Interviewer: The target is a carboxypeptidase regulatory-like domain-containing protein from Chitinophaga, possibly just one domain of it.

Its sequence is: MNRFLPFLLLFSLAGFAQQKSVYIINGREVDSAEMVGVKIKKIDVATGLRSTGMHERGGKRVLIVHLEDEQYNLFGIVTNERGKPIANAKVDTVQTDACGHFYLKGVKAGSRIMISRKGYADQFIDIYKRPDDLLTVQLRKK

The starting minibinder, 80 residues long, is: GEKKFSIDLDLMDPKAKKIFQMVFSVMPKKEGEGPDFIFDSPESMFEQMREFIRKNKSPEEQEEVLKILEEEFGIVLANQ

Here is the predicted structure of the unmutated complex.
């Protein structure tokens, strides 16, 4: 009987109380729910971050995730907090139209996109994967 | 720091890469909704992928997937 089989059986039986992994994309921590559907090129597993004090107690595994080299075309709408469209909001290199819509071509996986409009606080979105649907971005007045 | 390893999916057989991406794209979940990966070594990672597939796929779906993973794991060990 090989030494991994007993070890893995113990984890399987006790297992779902195990410590959570920390996901890092482009130097930013990413919640595990946001990893669903992300296309991965490479994973580096780091145990030094555990030992260097990212967490004071028992280490977490740190997964440094390198994304597949992909680009996405993004369609979306920018609204205020009440859901009303905001025209002429800057979305990276383009502006929203009269209905608050934008189309942004060729966004590289892992990009952080800034959305801004005079009188509103800046908003950011992280693009880790191809969006399933229309992006909706809400801006808050300053 | 401590020993670490890397899994480079661009170096994998294309079928193994698809399986790895499929498993990984569904395993990260909201806190408390299922198992996280526990990566101590390449061996433990492949064992966890096997267990995920056995728990989440019918026997008919498992046979080809597990065969591809076993072949890829053998290649990884041979390159040690």

Where does it sit?

Designer: Its first strand pairs with the target strand around Lys41 to Val45. Its first helix covers target Tyr23, Met35, Ile40 and Ile43, and a later loop reaches target Lys20 and Arg61. Structures and outcomes alike are computer predictions, with nothing measured in a lab. Each variant is compared with the parent, the best design so far.

Interviewer: Binder Pro28, in the first helix, rests against target Ser32 and Met35. How do you rate P28A for binding?

Designer: Highly beneficial, the prediction says. The binder shifts, and its Ala28 packs against target Tyr23 and Met35 while making a backbone hydrogen bond to Ser32. Alanine probably suits the helix better and fits this patch more neatly. This becomes the parent.

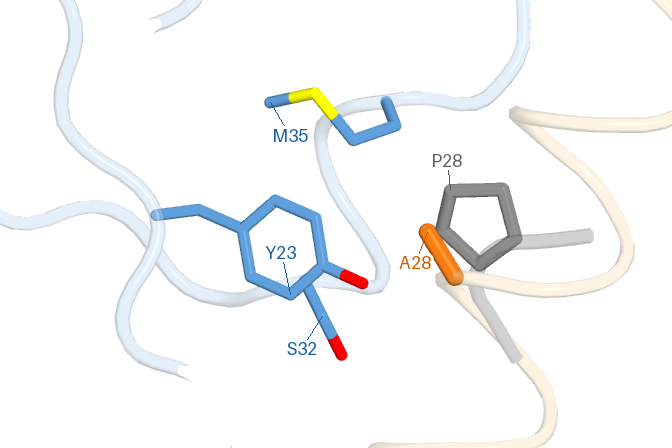
P28A beside target Tyr23, Ser32 and Met35, with the old side chain gray, the new one orange and target residues blue. Throughout, dashed lines are the polar contacts of just the one model drawn; some don't hold up in repeat predictions, and the text doesn't count them.

Interviewer: Lys4, in the binder's strand, pairs backbones with target Val45 and touches Thr47. With K4E, is the complex more or less stable?

Designer: About equally stable, as modelled. Glu4 keeps the pairing, touches target Ala46 and hydrogen-bonds to Thr47. Charge seems unimportant here, and the parent stays.

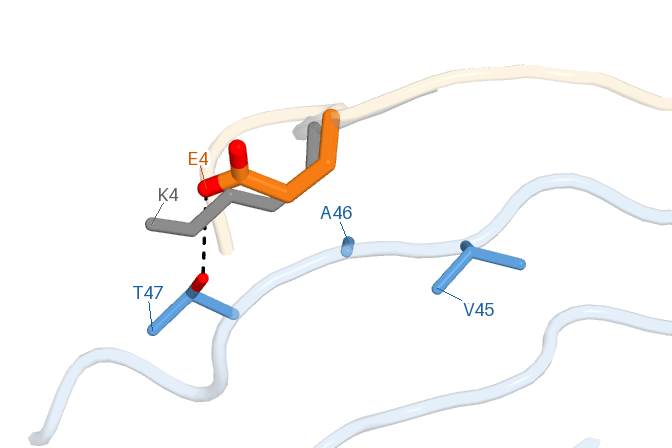
K4E with target Val45, Ala46 and Thr47.

Interviewer: The binder's helical Gln21 hydrogen-bonds to the backbone of target Ile40, while its loop residue Pro35 has no lasting contact. With Q21W and P35A, does it hold on differently?

Designer: Yes, it is predicted to hold on better. Trp21 keeps that bond and lies against target Lys39, Ile40 and Glu68. Its broad ring may explain the gain, though neither replacement is tested alone. Both carry forward.

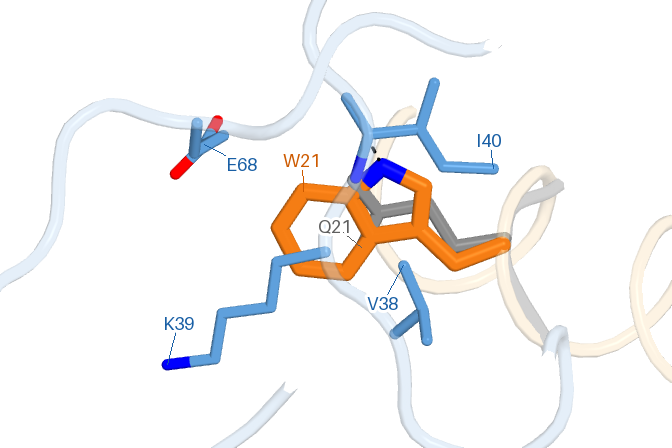
Q21W with target Val38, Lys39, Ile40 and Glu68.

Interviewer: In the binder's strand, Ser6 hydrogen-bonds to target Asp44 and Ile7 pairs with Ile43. In its helix, Trp21 sits as you describe, and Phe24 contacts target Tyr23, Met35, Ile40, Ile43 and Leu63. Is binding better or worse after S6M, I7W, W21Y and F24I?

Designer: Far worse, by prediction. The binder cannot be placed reliably, so there are no new contacts to interpret. Losing the central Phe24 ring is one plausible cause among several.

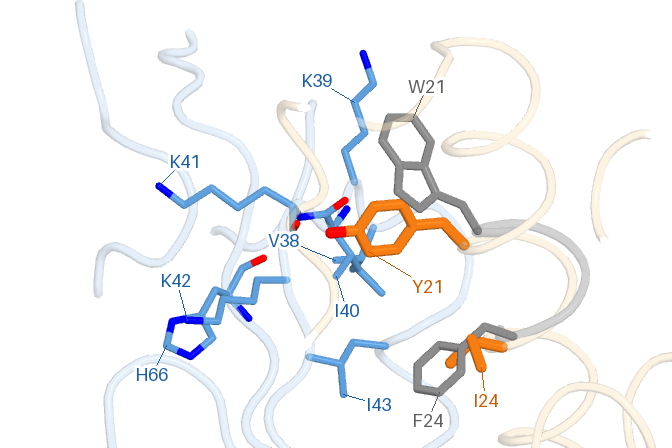
W21Y and F24I laid onto the parent's pose, near target Lys39, Ile40 and Ile43.

Interviewer: On the binder's helix, Ser25 touches target Met35 and Val36, Ala28 meets Tyr23, Ser32 and Met35, and Glu31 bonds to Ser21, Tyr23 and Arg61. Its loop residue Asp40 grazes target Thr47. Rate S25D, A28W, E31T and D40H together.

Designer: Very harmful to predicted binding. In a shifted pose, Asp25 bonds to target Gly37's backbone, Trp28 meets Tyr23, Met35 and Ile40, and His40 brushes Arg61. Thr31 has no steady partner, and binder Phe24 leaves target Tyr23 and Met35. Crowding and lost polar bonds may both contribute.

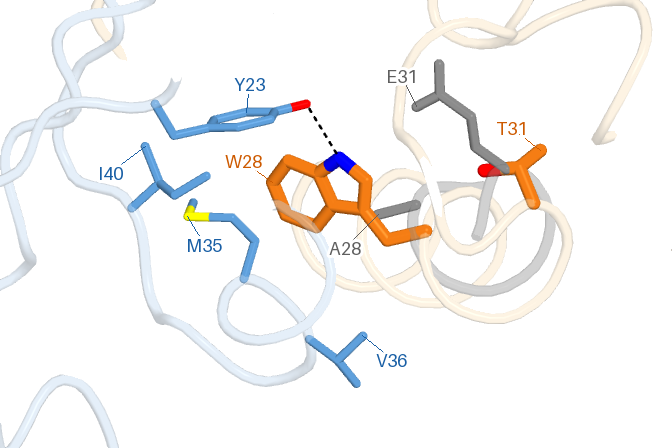
A28W and E31T near target Tyr23, Met35, Val36 and Ile40, with the parent laid onto the new pose.

Interviewer: Binder Phe5 pairs with target Val45 along the strand and packs against it. Binder Asp10, in the following loop, touches target Lys41 near the like-charged Glu68. Do F5L and D10R make the complex more or less stable?

Designer: Much less stable, as computed. Leu5 keeps the pairing but loses the packing. Arg10 still touches target Lys41 but brings positive charge near Lys42. Either change could be costly.

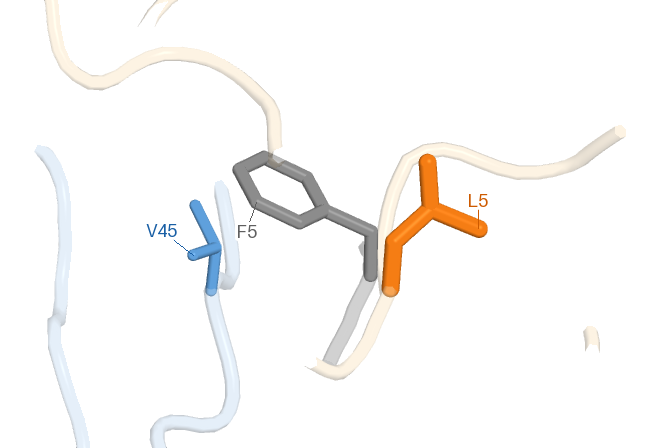
F5L beside target Val45.

Interviewer: Binder Ala28 sits against target Tyr23 and Met35 and bonds to Ser32, while binder Asp40 skims Thr47. Do A28V and D40A change the hold?

Designer: Yes, the modelled hold weakens. Val28 contacts the same residues, Ala40 has no steady partner, and binder Phe24 loses target Tyr23 and Met35. Branched valine may push the helix off this patch, though the lost aspartate could matter too.

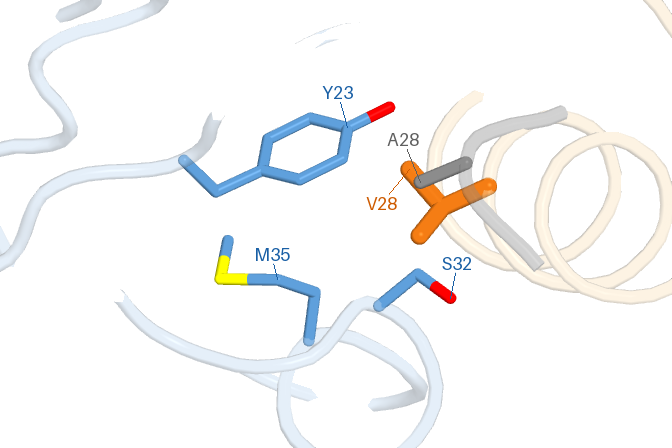
A28V with target Tyr23, Ser32 and Met35.

Interviewer: Leu9, in the loop after the binder's strand, lies against target Ile40 and Lys41 and pairs with the Lys41 backbone. Better or worse after L9Y?

Designer: Worse, according to the prediction. Tyr9 keeps those contacts and reaches target Ile43, but binder Phe20 loses its own contact there. The larger ring seems to displace a neighbour.

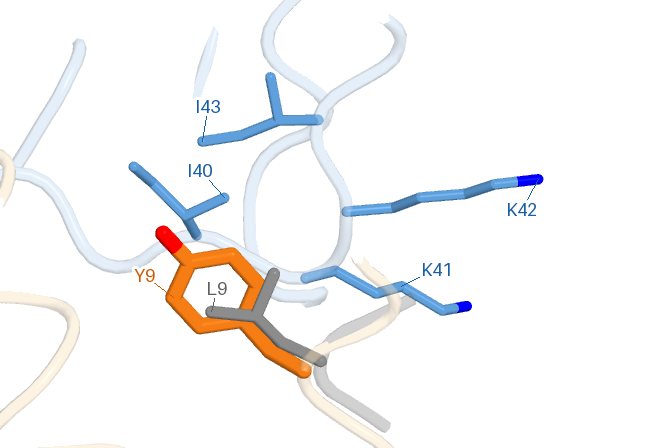
L9Y with target Ile40, Lys41, Lys42 and Ile43.

Interviewer: Back in the binder's helix, Ala28 rests on target Tyr23 and Met35, while Glu31 hydrogen-bonds to Ser21 and Tyr23 and forms a salt bridge with Arg61. How do A28G and E31R rate?

Designer: Strongly harmful, as modelled. Gly28 only skims target Tyr23 and Ser32, and Arg31 hardly reaches those or Lys20. Removing a packing methyl and reversing the charge facing target Arg61 are both likely costs.

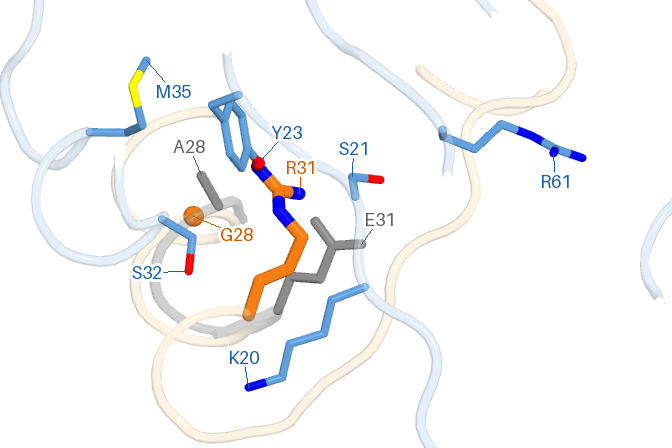
E31R and A28G with target Ser21, Tyr23, Ser32, Met35 and Arg61.

Interviewer: In the current parent's strand, Lys4 touches target Ala46. Is the complex more or less stable with K4R?

Designer: Predicted stability is about equal. Arg4 makes the same contact with the same charge, so the parent stays.

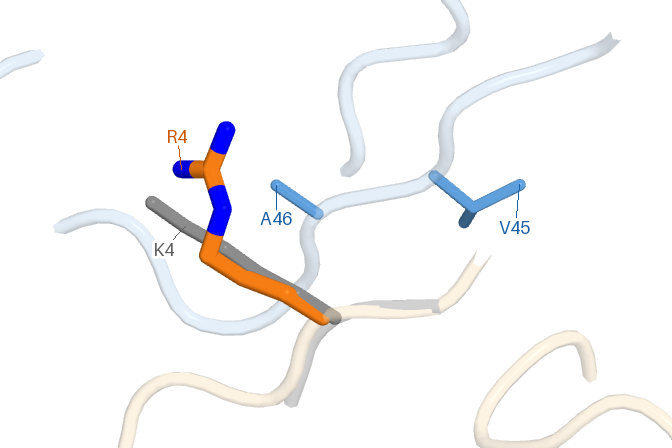
K4R beside target Val45 and Ala46.

Interviewer: Binder Asp10 lies against target Lys41, and Lys17, in the binder's helix, forms a salt bridge with target Glu68. Does the hold differ with D10Y and K17F?

Designer: Yes, it is expected to weaken greatly. No dependable bound arrangement emerges. Aromatic rings may suit this charged patch poorly, and phenylalanine cannot make the salt bridge, but the replacements' effects can't be separated.

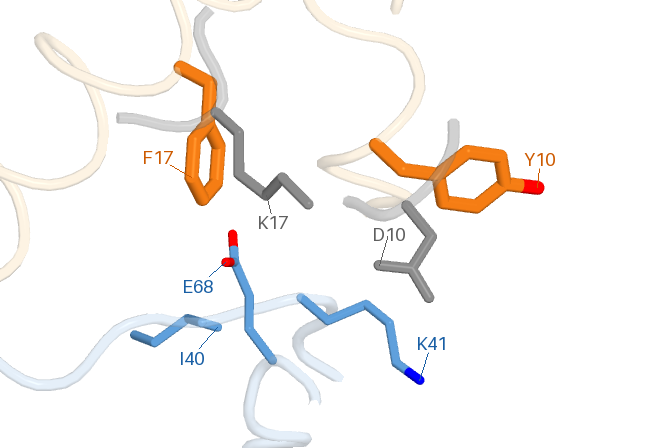
D10Y and K17F with target Ile40, Lys41 and Glu68.

Interviewer: That same binder Asp10 touches target Lys41 close to the negative Glu68. Is binding better or worse after D10E?

Designer: Neither, it is predicted to be similar. Glu10 still touches target Lys41 and is no longer close to Glu68, suggesting that this repulsion costs little. The parent keeps aspartate.

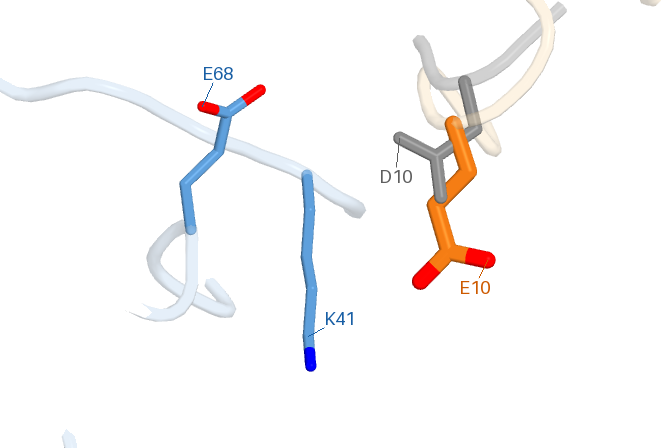
D10E with target Lys41 and Glu68.

Interviewer: In the binder's loops, Leu9 contacts target Ile40 and Lys41, and Phe39 leans on target Arg61. Rate L9R with F39H.

Designer: Very harmful in the prediction. Arg9 gains a salt bridge to target Glu68 but leaves Ile40, and His39 touches target Arg61 and Leu63. Binder Phe20 also loses target Ile43. The new charge pair apparently cannot make up for lost hydrophobic packing, though either replacement may be responsible.

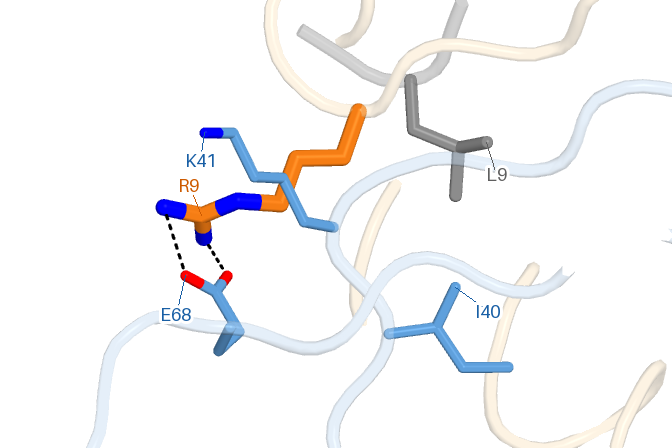
L9R near target Ile40, Lys41 and Glu68, with the parent laid onto the new pose.

Interviewer: Binder Lys17 makes the helix's salt bridge to target Glu68. With K17H alone, is the complex more or less stable?

Designer: Far less stable, as computed. His17 hydrogen-bonds to target Glu68 and the Ile40 backbone, while binder Trp21 loses its bond to that backbone and its contact with Glu68. A shorter, mostly neutral histidine probably cannot stand in for lysine's charge, and it may compete with the tryptophan.

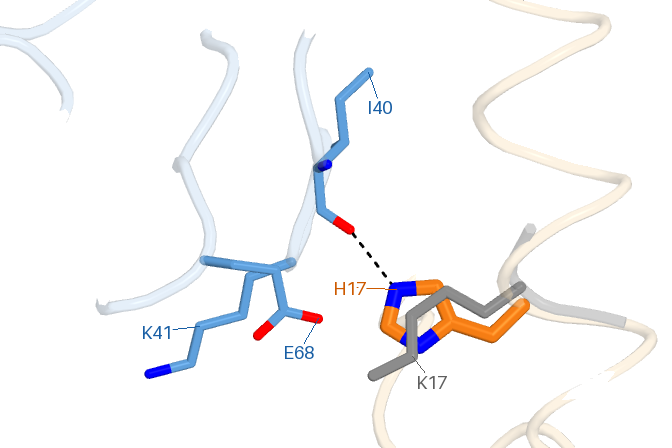
K17H with target Ile40, Lys41 and Glu68.

Interviewer: Phe37, in a binder loop, hydrogen-bonds through its backbone to target Arg61. Does F37M alter the hold?

Designer: Not really, the modelled hold is much the same. Met37 keeps that bond, which needs no particular side chain. The parent is unchanged.

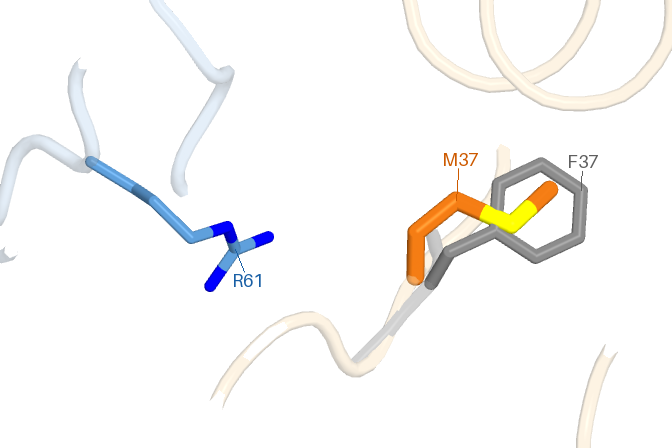
F37M beside target Arg61.

Interviewer: Glu2, near the binder's N-terminus, grazes target Thr47. Binder Ser25 touches target Met35 and Val36, binder Glu31 bonds to Ser21, Tyr23 and Arg61, and binder Phe39 rests on Arg61. Better or worse after E2Q, S25D, E31I and F39L?

Designer: Much worse, the prediction suggests. Gln2 remains peripheral, Asp25 bonds to target Gly37's backbone, Ile31 touches Ser32, and Leu39 moves to Leu63. Binder Phe24 and Ala28 also lose some packing. Isoleucine cannot make glutamate's polar bonds, which is a likely cost, though not an isolated one.

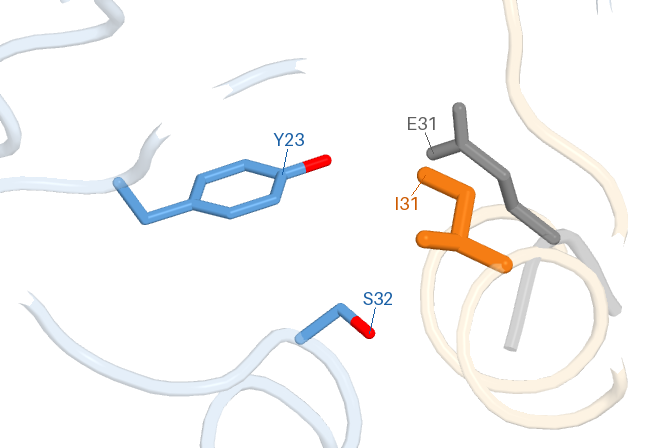
E31I near target Tyr23 and Ser32, with the parent laid onto the new pose.

Interviewer: Along the binder's strand, Lys4 touches target Ala46, Phe5 pairs with and covers Val45, and Ser6 bonds to Asp44. Its helical Ser25 meets target Met35 and Val36. How do you rate K4R, F5Y, S6T and S25G?

Designer: Beneficial, by prediction. Arg4 and Tyr5 preserve the earlier contacts, Thr6 keeps its bond and adds packing against target Lys42, and Gly25 only brushes Met35 and Val36. Binder Lys29 now reaches target Val36, and binder Asp36 forms a salt bridge with Lys20. Threonine's extra methyl or the room left by glycine may help, but only K4R has been seen alone, and it is neutral. All four enter the parent.

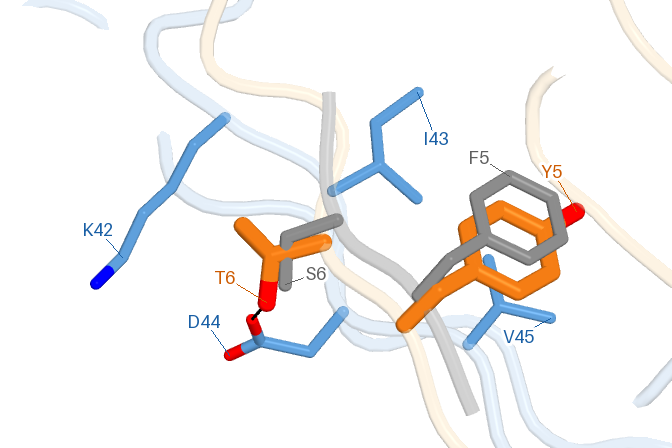
F5Y and S6T with target Lys42, Ile43, Asp44 and Val45.

Interviewer: Binder Arg4 now touches target Ala46, and binder Gly25 skims Met35 and Val36. With R4M and G25I, is the complex more or less stable?

Designer: Less stable, as modelled. Met4 keeps its contact and Ile25 packs against target Met35 and Val36, but binder Phe24 loses Met35 and binder Lys29 loses Ala33. Since position 4 tolerates other replacements, bulk at 25 is the likelier cause, though unproven.

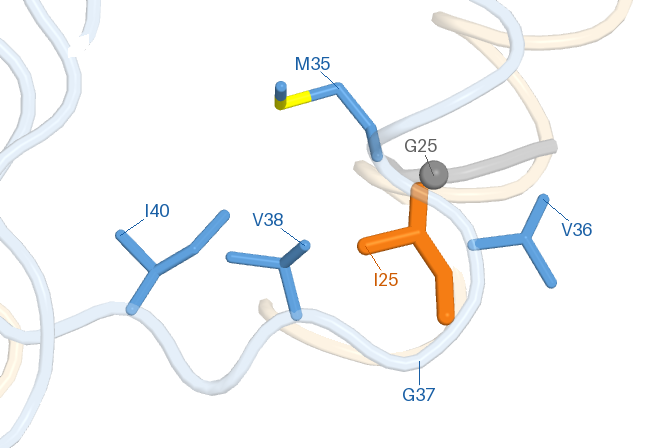
G25I with target Met35, Val36, Gly37, Val38 and Ile40.

Interviewer: Phe20, in the binder's helix, rests against target Ile43. Does the binder hold on differently with F20W?

Designer: Yes, its predicted hold drops sharply. No trustworthy pose remains to show why, but tryptophan may be too large for the space.

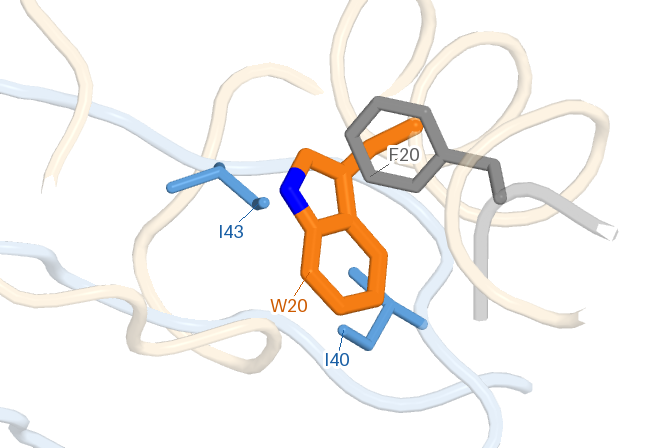
F20W laid onto the parent's pose, beside target Ile40 and Ile43.

Interviewer: Which design comes out best overall?

Designer: The one carrying K4R, F5Y, S6T, Q21W, S25G, P28A and P35A. It is predicted to bind far better than the start, with a confidently modelled interface.

Its sequence is: GEKRYTIDLDLMDPKAKKIFWMVFGVMAKKEGEGADFIFDSPESMFEQMREFIRKNKSPEEQEEVLKILEEEFGIVLANQ

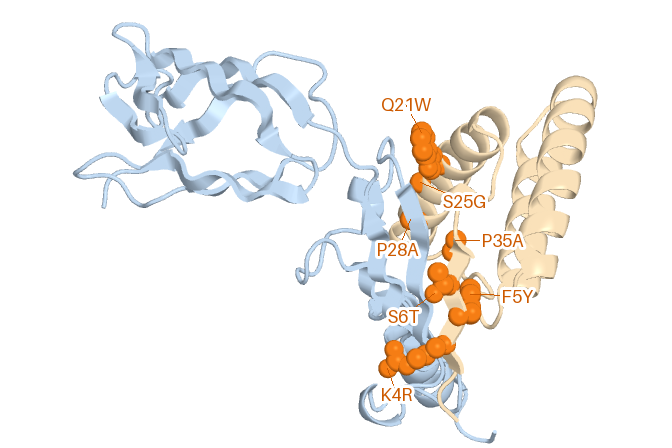
The whole final complex, with the target pale blue, the binder pale orange and side chains that differ from the start as orange spheres.

Interviewer: So what does this target want from a binder?

Designer: The predictions favor a strand whose backbone at binder positions 3, 5, 7 and 9 pairs with target Thr47, Val45, Ile43 and Lys41. The better designs have an aromatic ring at 5, a small hydroxyl side chain at 6 and leucine at 9. On the binder's helix, they cover the target's hydrophobic patch with phenylalanines at 20 and 24, tryptophan at 21, a small residue at 25 and alanine at 28, the clearest single gain.

At the edges of that patch, the predictions favor binder Lys17 facing target Glu68, and binder Glu31 facing target Ser21, Tyr23 and Arg61, although Glu31 is only ever replaced alongside other residues. Binder positions 4 and 37 look tolerant, and 10 accepts either acidic residue. The predictions argue against losing those salt bridges, and against extra bulk at binder positions 9, 20, 25 and 28, where a new contact often comes at a neighbour's expense.